# Shaping a minibinder against an EthD domain-containing protein

The target is an EthD domain-containing protein from the fungal order Diaporthales, and the sequence used here may be just one domain of it. The binding site spans a helical surface and the strand and loops beside it.

Target sequence: MASTTSHVTVLYPNKEGYKFDMDYYLKKHMPLVQDKWGSFGLKQYYVTDLRGEDQPYTVTCTLVWEGGLEGFAKGVEAAGAEVMGDVSNFSSEQPLLIKGSVVGTMN

Starting minibinder, 84 residues: QNAFSIFNAEMFRRALERLLERMPPERALRRAENLLRFFLANIEAEAEFLGDPEYYERLREEFEEVAREFVEEILRRRRERERQ

Co-folded model of the target and the binder:
């Protein structure tokens, strides 16, 4: 029985004058995300700090979803307003999402 | 409707209904505004990638109608409270 693992990567744009509170993000926002979405299949996340470089994004977070993107969609339906509603507490920029199925990994 | 969007107006409506289940209407309204901004930013990015401004406008209208319905529901509940 194949179970599809998917990634949702959250991307915070690098725009002149942006503000991003990493301490709040790690200590408040990501625990909220885990609390709200863990039961829908969110099994892991990775926050990557890209600030200080001339790159299109300042921070990314990859959310790892066991059981595919249906879990993410159900999580957004159930608690997306609460999770996304917290964004103004740490970021001047609305994040963008990219998403897809994992089709390869190291053994 | 394409591979880039797993969000639609019906999902947005259901997300907003859950806000009213969990918090006072005024807080729910602020959360709803942030969620709307999130969806519209992503729809705009998708439309720009596709070169399809009509895609953005159609989806924006659907999401904004859901937001308008939500505000109307909040106002309806406030009026009912004031009668009691």
């Amino acid at each position: 029985m194949a179970s599809t693992t998917s990634h949702v990567t959250v991307l915070y744009p690098n725009k002149e004058g942006y503000k991003f509170d990493m301490d709040y993000y790690l200590k408040k926002h990501m625990p909220l995300v885990q609390d709200k979405w863990g039961s829908f299949g969110l099994k892991q996340y990775y926050v990557t700090d890209l600030r200080g470089e001339d790159q299109p994004y300042t921070v990314t977070c990859t959310l790892v979803w066991e059981g595919g993107l249906e879990g993410f969609a159900k999580g957004v339906e159930a608690a997306g307003a609460e999770v996304m509603g917290d964004v103004s507490n740490f970021s001047s920029e609305q994040p963008l999402l990219i998403k897809g199925s994992v089709v390869g990994t190291m053994n | 409707q394409n591979a880039f969007s797993i969000f639609n107006a019906e999902m947005f409506r259901r997300a907003l209904e859950r806000l009213l289940e969990r918090m006072p209407p005024e807080r729910a309204l602020r959360r709803a505004e942030n969620l709307l901004r999130f969806f519209l930013a992503n729809i705009e990015a998708e439309a720009e990638f596709l070169g399809d401004p009509e895609y953005y406008e159609r989806l924006r209208e659907e999401f904004e109608e859901v937001a308008r319905e939500f505000v109307e529901e909040i106002l309806r509940r406030r009026r009912e409270r004031e009668r009691q």

In the starting model, the binder's first helix lies along the target's helical stretch from Ala73 to Glu82. Its second helix runs from target Ala81, Met84 and Gly85 toward the strand carrying Leu96 and Leu97.

Every structure and every shift in binding described here comes from computation, not experiment. Each mutant is made from the best design so far and compared with it.

## The second helix, from strand edge to helical surface

What happens when N42V replaces a polar residue in the binder's second helix?

Predicted affinity stays about level, and Asn42 is retained. The asparagine hydrogen-bonds to the backbone of target Pro95 and Leu97 and rests against Leu96. Valine has no polar group for those bonds and simply contacts Leu97. The binder also adopts a different pose, so this result does not show that the bonds are dispensable in the original one.

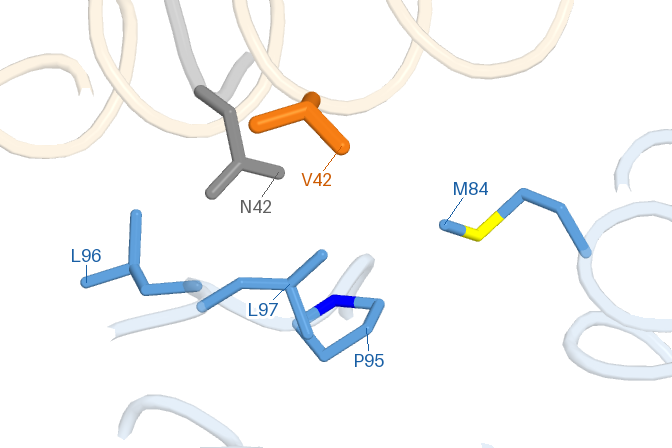
N42V beside target Pro95, Leu96 and Leu97, with the old side chain in gray, the new one in orange and target residues in blue. Each close-up shows one of several predicted models, with close polar atoms joined by dashes; the text counts only contacts that most of the models share.

How does the design fare with L35K, in the same helix?

The mutation is predicted to diminish binding greatly and is dropped. Binder Leu35 sits against target Ala81 and Met84, whereas the lysine mutant cannot be placed reliably. Burying a charge against these nonpolar side chains is the likely problem.

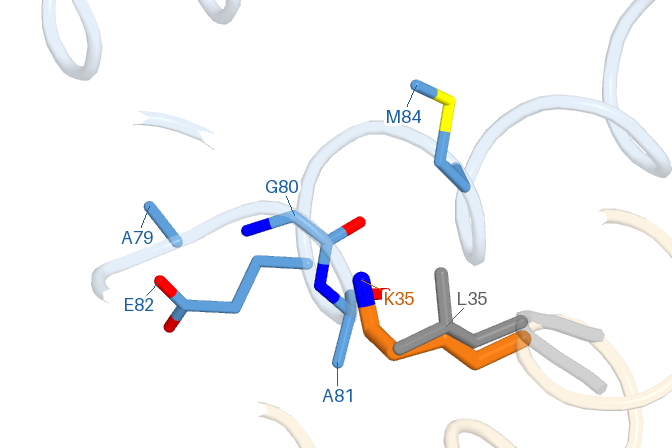
L35K, laid onto the earlier design's pose, near target Gly80, Ala81 and Met84.

What about L35F at that position?

Predicted affinity rises, and this becomes the best design so far. Phe35 keeps the contacts with target Ala81 and Met84 and extends to Val76 and Gly80. Glycine has no side chain, so it plausibly leaves a shallow hollow that the flat ring covers better than leucine does. Binder Leu19 and Arg31 also gain contacts, around target Glu82 and Asp86.

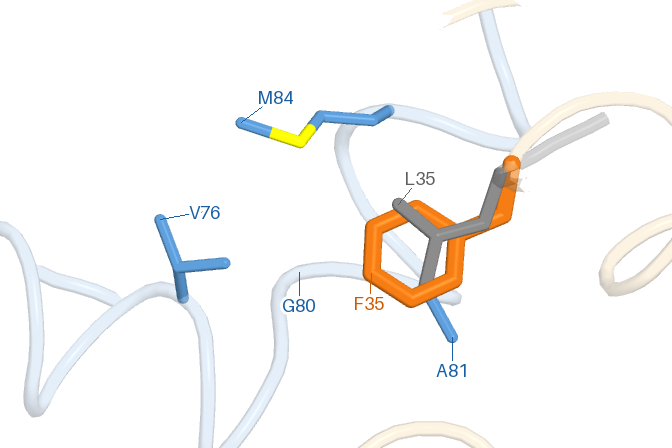
L35F with target Val76, Gly80, Ala81 and Met84.

What follows from combining F35W with L16A in the first helix?

This mutant is expected to be a much weaker binder, and neither mutation is kept. Beforehand, Phe35 covers its nonpolar patch while binder Leu16 only grazes target Ala81. Afterward, no dependable pose emerges. Tryptophan may be too large, or alanine may loosen the binder's own core, and the two effects cannot be separated.

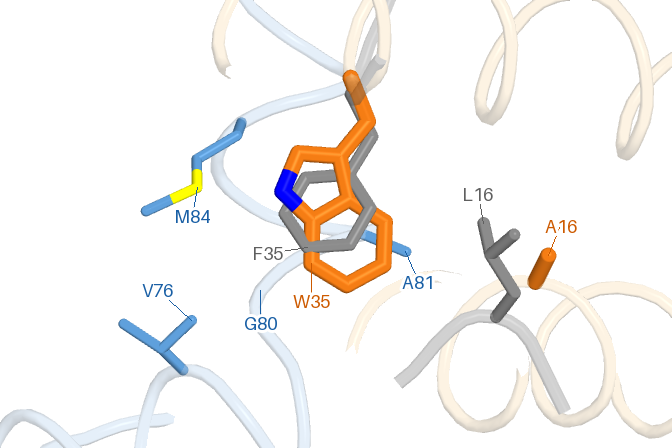
F35W and L16A with target Val76, Gly80, Ala81 and Met84.

## Around target Ala81 and Glu82

What does L19Y do in the binder's first helix?

Predicted affinity falls sharply, so Leu19 stays. The leucine touches target Ala81 and Glu82, but with tyrosine the binder's placement becomes uncertain. Perhaps the helices approach too closely here to admit a long ring with a polar tip.

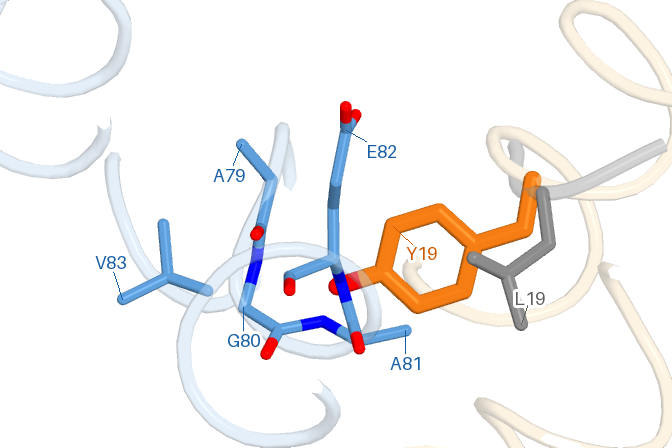
L19Y, superimposed on the earlier design's pose, near target Gly80, Ala81 and Glu82.

How does R31L, in the second helix, affect the design?

It is predicted to boost binding and is carried forward. Arg31 forms a salt bridge with target Asp86, hydrogen-bonds to the backbone of Glu82 and lies against Gly85. Leucine gives up the polar bonds and settles against Ala81, Glu82 and Gly85. Exposed salt bridges often contribute little because water competes for them, so a compact nonpolar contact may be worth more. Elsewhere, binder Arg18 and Leu19 lose some packing, while binder Arg22 is no longer near the like charge of target Lys36.

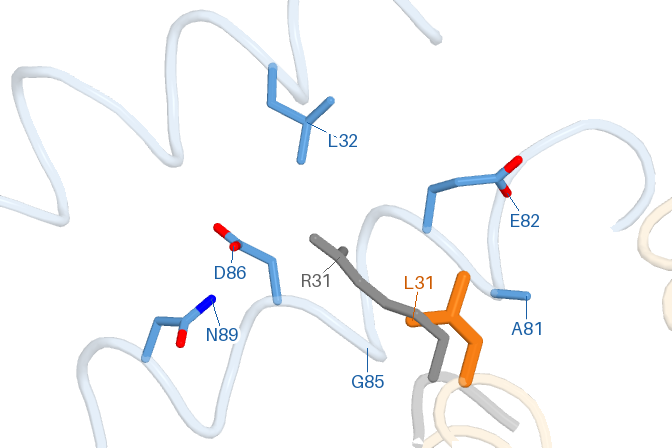
R31L among target Ala81, Glu82, Gly85 and Asp86.

And what of R22F, which replaces an arginine in the first helix?

Predicted affinity is lower, and Arg22 remains. The arginine pairs with target Glu82 and hydrogen-bonds to the backbone of Ala78, while phenylalanine finds no lasting partner. Here the polar bonds seem to be lost with no packing in return.

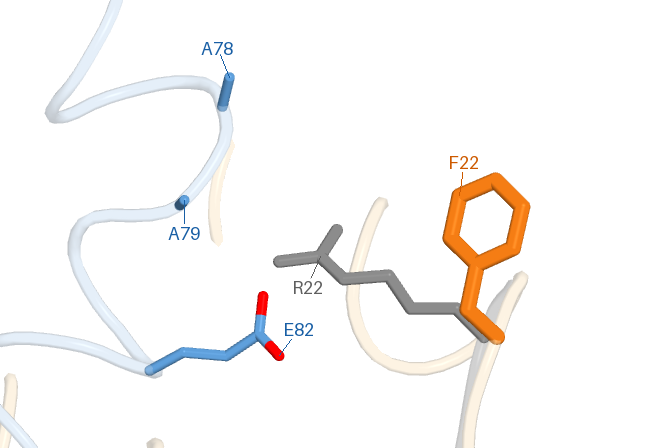
R22F near target Ala78, Ala79 and Glu82.

## The binder's N-terminal loop

Does I6L, a change in side-chain branching, make a difference?

Predicted affinity is essentially unchanged, and the mutation is not kept. Binder Ile6 contacts target Phe72, Ala73 and Lys99, whereas leucine meets Leu69. A backbone hydrogen bond from binder Ala3 to target Lys99 also disappears. The loop appears able to trade one nonpolar contact for another.

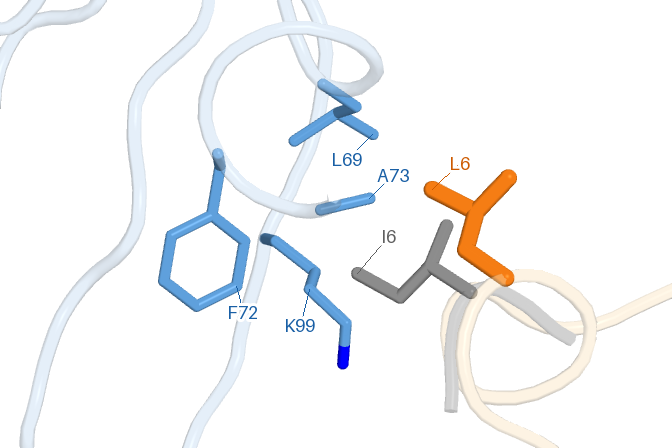
I6L with target Leu69, Phe72, Ala73 and Lys99.

What if I6L comes with R37K in the second helix?

The mutant is expected to bind about as well as the best design so far, which stays in place. Leu6 now touches target Leu69 and Lys99, and Lys37 rests against target Gln94, which arginine only brushes. Both mutations preserve side-chain character, which may explain the level result.

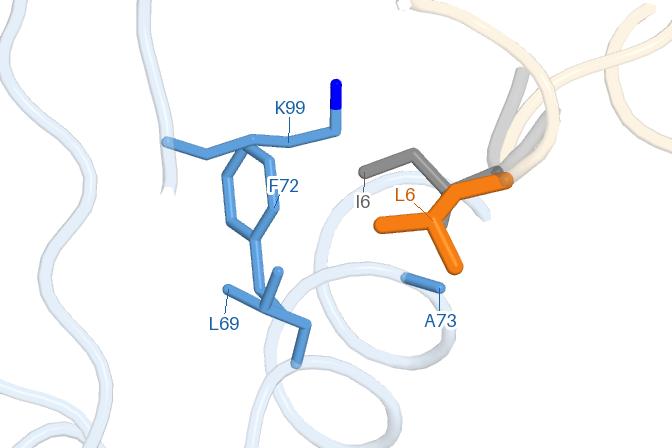
The I6L mutation of this pair, near target Leu69, Phe72, Ala73 and Lys99.

## The flanks at target Glu82 and Gln94

What comes of pairing M23F, in the loop after the first helix, with A41Y in the second?

Predicted affinity rises markedly, and both mutations are carried forward. Phe23 contacts target Glu82, as methionine does. Ala41 hardly reaches target Gln94 and Leu96, but Tyr41 lies across Gln94, Pro95 and Leu96, a surface that should suit a broad ring. Among other shifts, binder Asn34 gains a hydrogen bond to the backbone of target Met84, while binder Leu31 and Phe38 lose some packing. The contacts point toward tyrosine, though this pair alone cannot assign the credit.

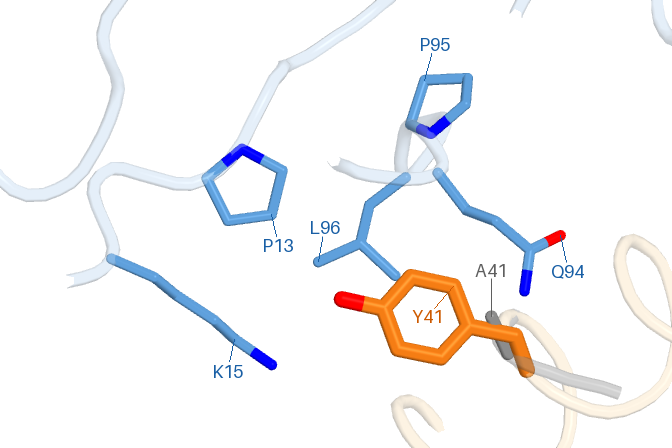
A41Y with target Pro13, Lys15, Gln94, Pro95 and Leu96.

How does R37K perform together with L75E in the third helix?

Predicted binding holds steady, and neither mutation is adopted. Arginine and lysine at binder position 37 both just skim target Gln94, and position 75 has no lasting target contact with either side chain. Binder Arg18 loses its salt bridge to target Glu77 without an evident net cost.

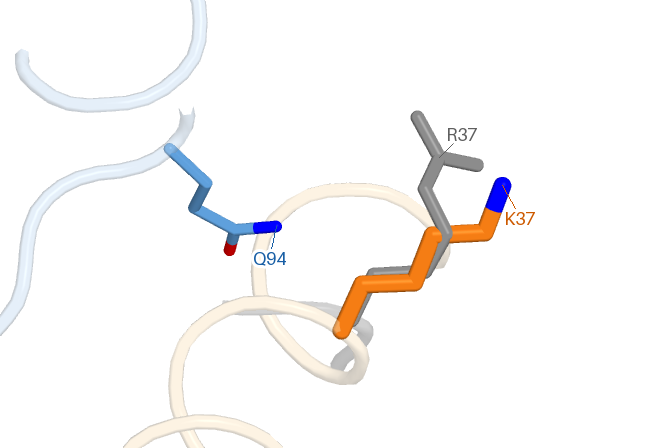
R37K beside target Gln94.

What is the effect of R30K in the second helix?

Predicted affinity is far lower, so Arg30 is kept. Neither side chain engages the target consistently. The hydrogen bonds linking binder Asn34 to target Met84 and binder Phe38 to target Gln94 vanish, but the contacts do not explain why so mild a substitution disturbs them.

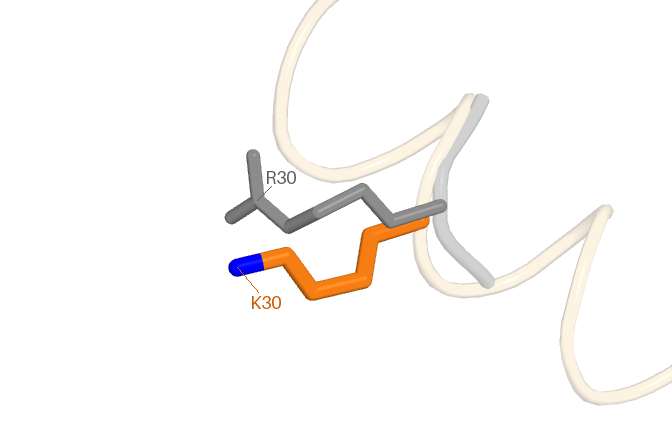
R30K, with no target residue close enough to be drawn.

What happens when F23M restores the loop's original methionine?

Predicted affinity hardly moves, and Phe23 stays. Either residue contacts target Glu82. Because this mutant keeps Tyr41 without Phe23, it indicates that A41Y supplies most of the earlier pair's gain.

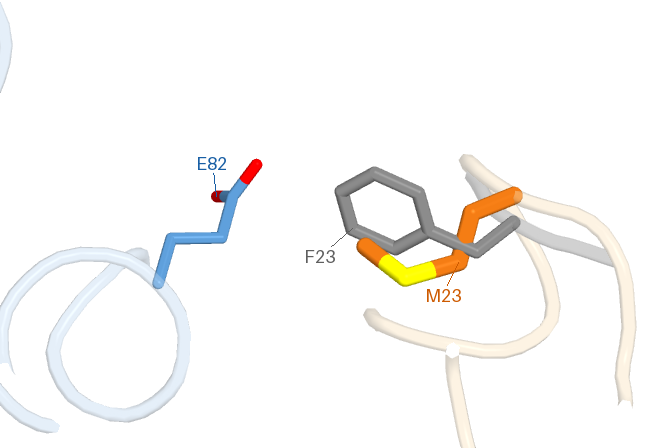
F23M beside target Glu82.

How does the design respond to Y41T?

The mutation is predicted to diminish binding severely and is rejected. Like alanine, threonine scarcely reaches target Gln94 and Leu96, and the contact with Pro95 is gone. Binder Asn34 also loses its hydrogen bond. A short side chain apparently cannot span the gap that the ring fills.

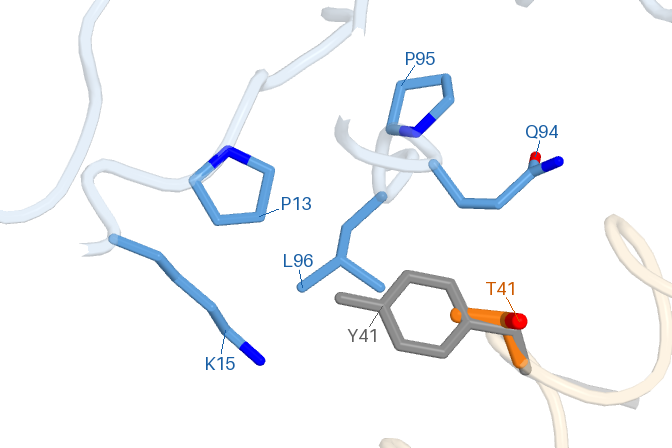
Y41T near target Gln94, Pro95 and Leu96.

What does R37K do by itself?

The result is expected to be a far weaker binder, and Arg37 remains. Both residues make only glancing contact with target Gln94, yet the hydrogen bonds from binder Asn34 and Phe38 are lost, as is the contact of binder Phe7 with target Ala73. The two double mutants containing R37K show no such drop. The contacts at position 37 do not explain the discrepancy, so a strict need for arginine is doubtful.

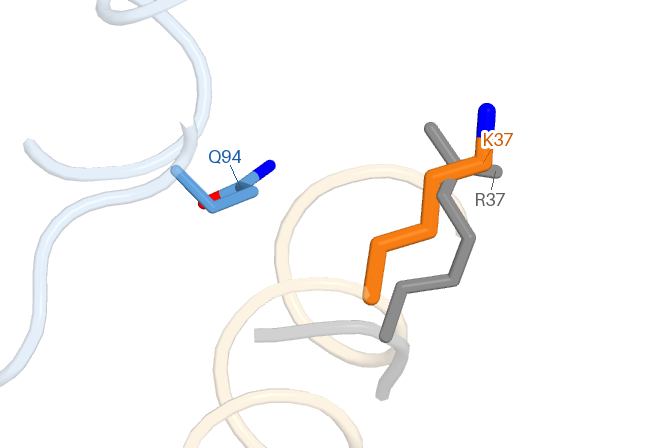
R37K as a single mutation, with target Gln94.

## Along the binder's second and third helices

What happens when N34G removes a side chain from the second helix?

Predicted affinity falls, and the mutation is discarded. Asn34 hydrogen-bonds to the backbone of target Met84, whereas glycine only grazes Met84, Gly85 and Gln94. Binder Leu31 and Phe38 gain some packing, but Phe38 loses its hydrogen bond to target Gln94. The missing bonds and glycine's tendency to destabilize helices may both contribute.

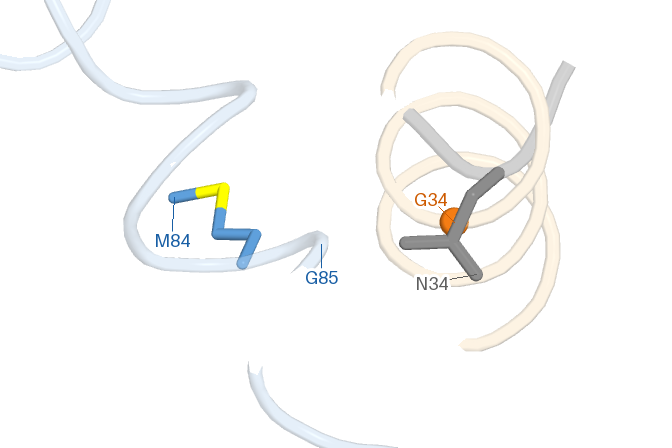
N34G beside target Met84 and Gly85.

How does E61P, a proline in the third helix, turn out?

Predicted affinity is much the same, and Glu61 is retained. Neither residue has a persistent target contact. Proline usually strains a helix, however, and a level binding prediction says little about the stability of the fold.

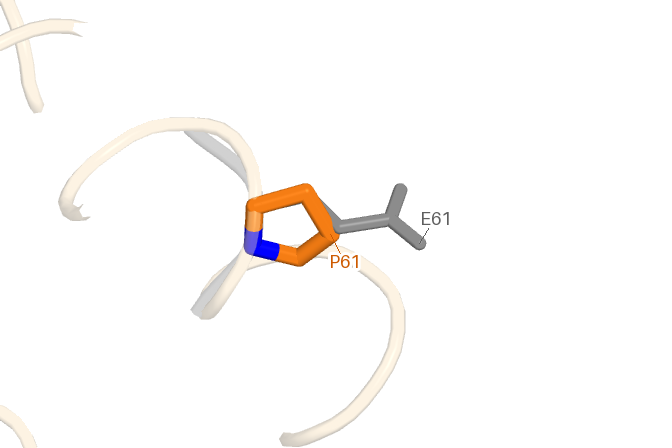
E61P, with no target residue near enough to show.

What follows when F39Y adds a hydroxyl to a ring in the second helix?

Predicted affinity falls steeply, so Phe39 stays. Both rings lie at the limit of contact with target Val76, and the changes appear in the N-terminal loop. Binder Phe7 loses target Phe72 and Ala73, while binder Ile6 exchanges Lys99 for Val76. The hydroxyl may sit poorly in nonpolar surroundings and displace that loop.

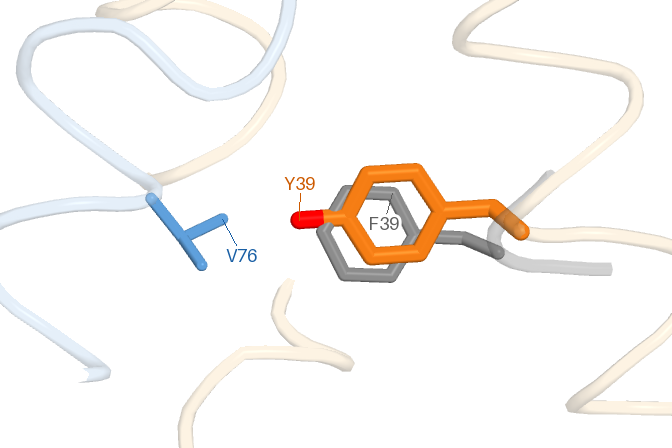
F39Y near target Val76.

What does N42K do opposite the target's strand?

It is predicted to diminish binding greatly and is not kept. Lysine loses the asparagine's hydrogen bonds to the backbone of target Pro95 and Leu97 and brings a positive charge close to target Lys99. The bonds from binder Asn34 and Phe38 go as well. Since valine is tolerated in the starting design, albeit in another pose, charge repulsion may matter alongside the lost bonds.

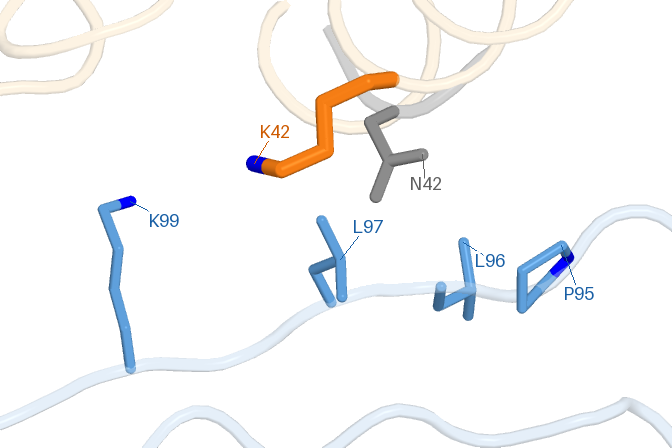
N42K with target Pro95, Leu96, Leu97 and Lys99.

## The whole interface

The best design overall carries M23F, R31L, L35F and A41Y, and its predicted affinity is far higher than that of the start. Its interface is modelled with confidence.

Final sequence: QNAFSIFNAEMFRRALERLLERFPPERALRLAENFLRFFLYNIEAEAEFLGDPEYYERLREEFEEVAREFVEEILRRRRERERQ

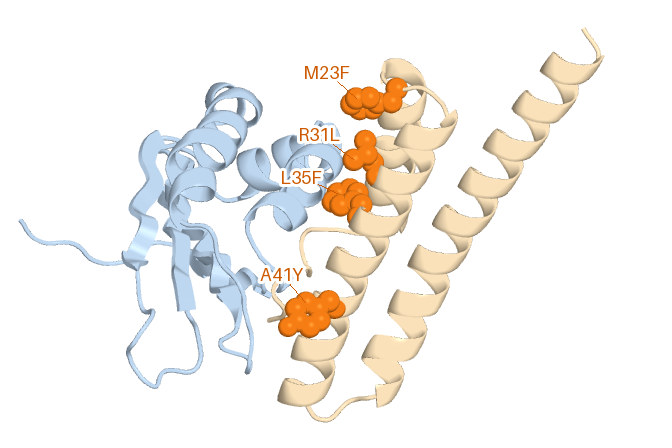
The final complex, with the target in pale blue, the binder in pale orange and the side chains that differ from the start as orange spheres.

The predictions favor a binder whose second helix covers both the target's helical surface and the neighboring strand. At binder position 35 they favor phenylalanine, against target Val76, Gly80, Ala81 and Met84. At position 41 they favor a large ring such as tyrosine, across target Gln94, Pro95 and Leu96. Between these, binder Phe38 contacts target Met84 and Leu97, though no mutant tests it. Leucine is preferred to arginine at position 31, and position 23 accepts methionine or phenylalanine.

The favored polar residues have specific partners. Binder Asn34 and Asn42 bond to the target's backbone, and binder Arg22 pairs with target Glu82. The models also place binder Arg14 and Arg18 against target Glu77, and the nonpolar Ile6 and Phe7 against target Phe72.

The predictions argue against lysine at binder positions 35 and 42, tyrosine at 19 and 39, phenylalanine at 22, glycine at 34, a short side chain at 41, and F35W combined with L16A. They also favor leaving Arg30 and Arg37 alone, for reasons the contacts do not reveal.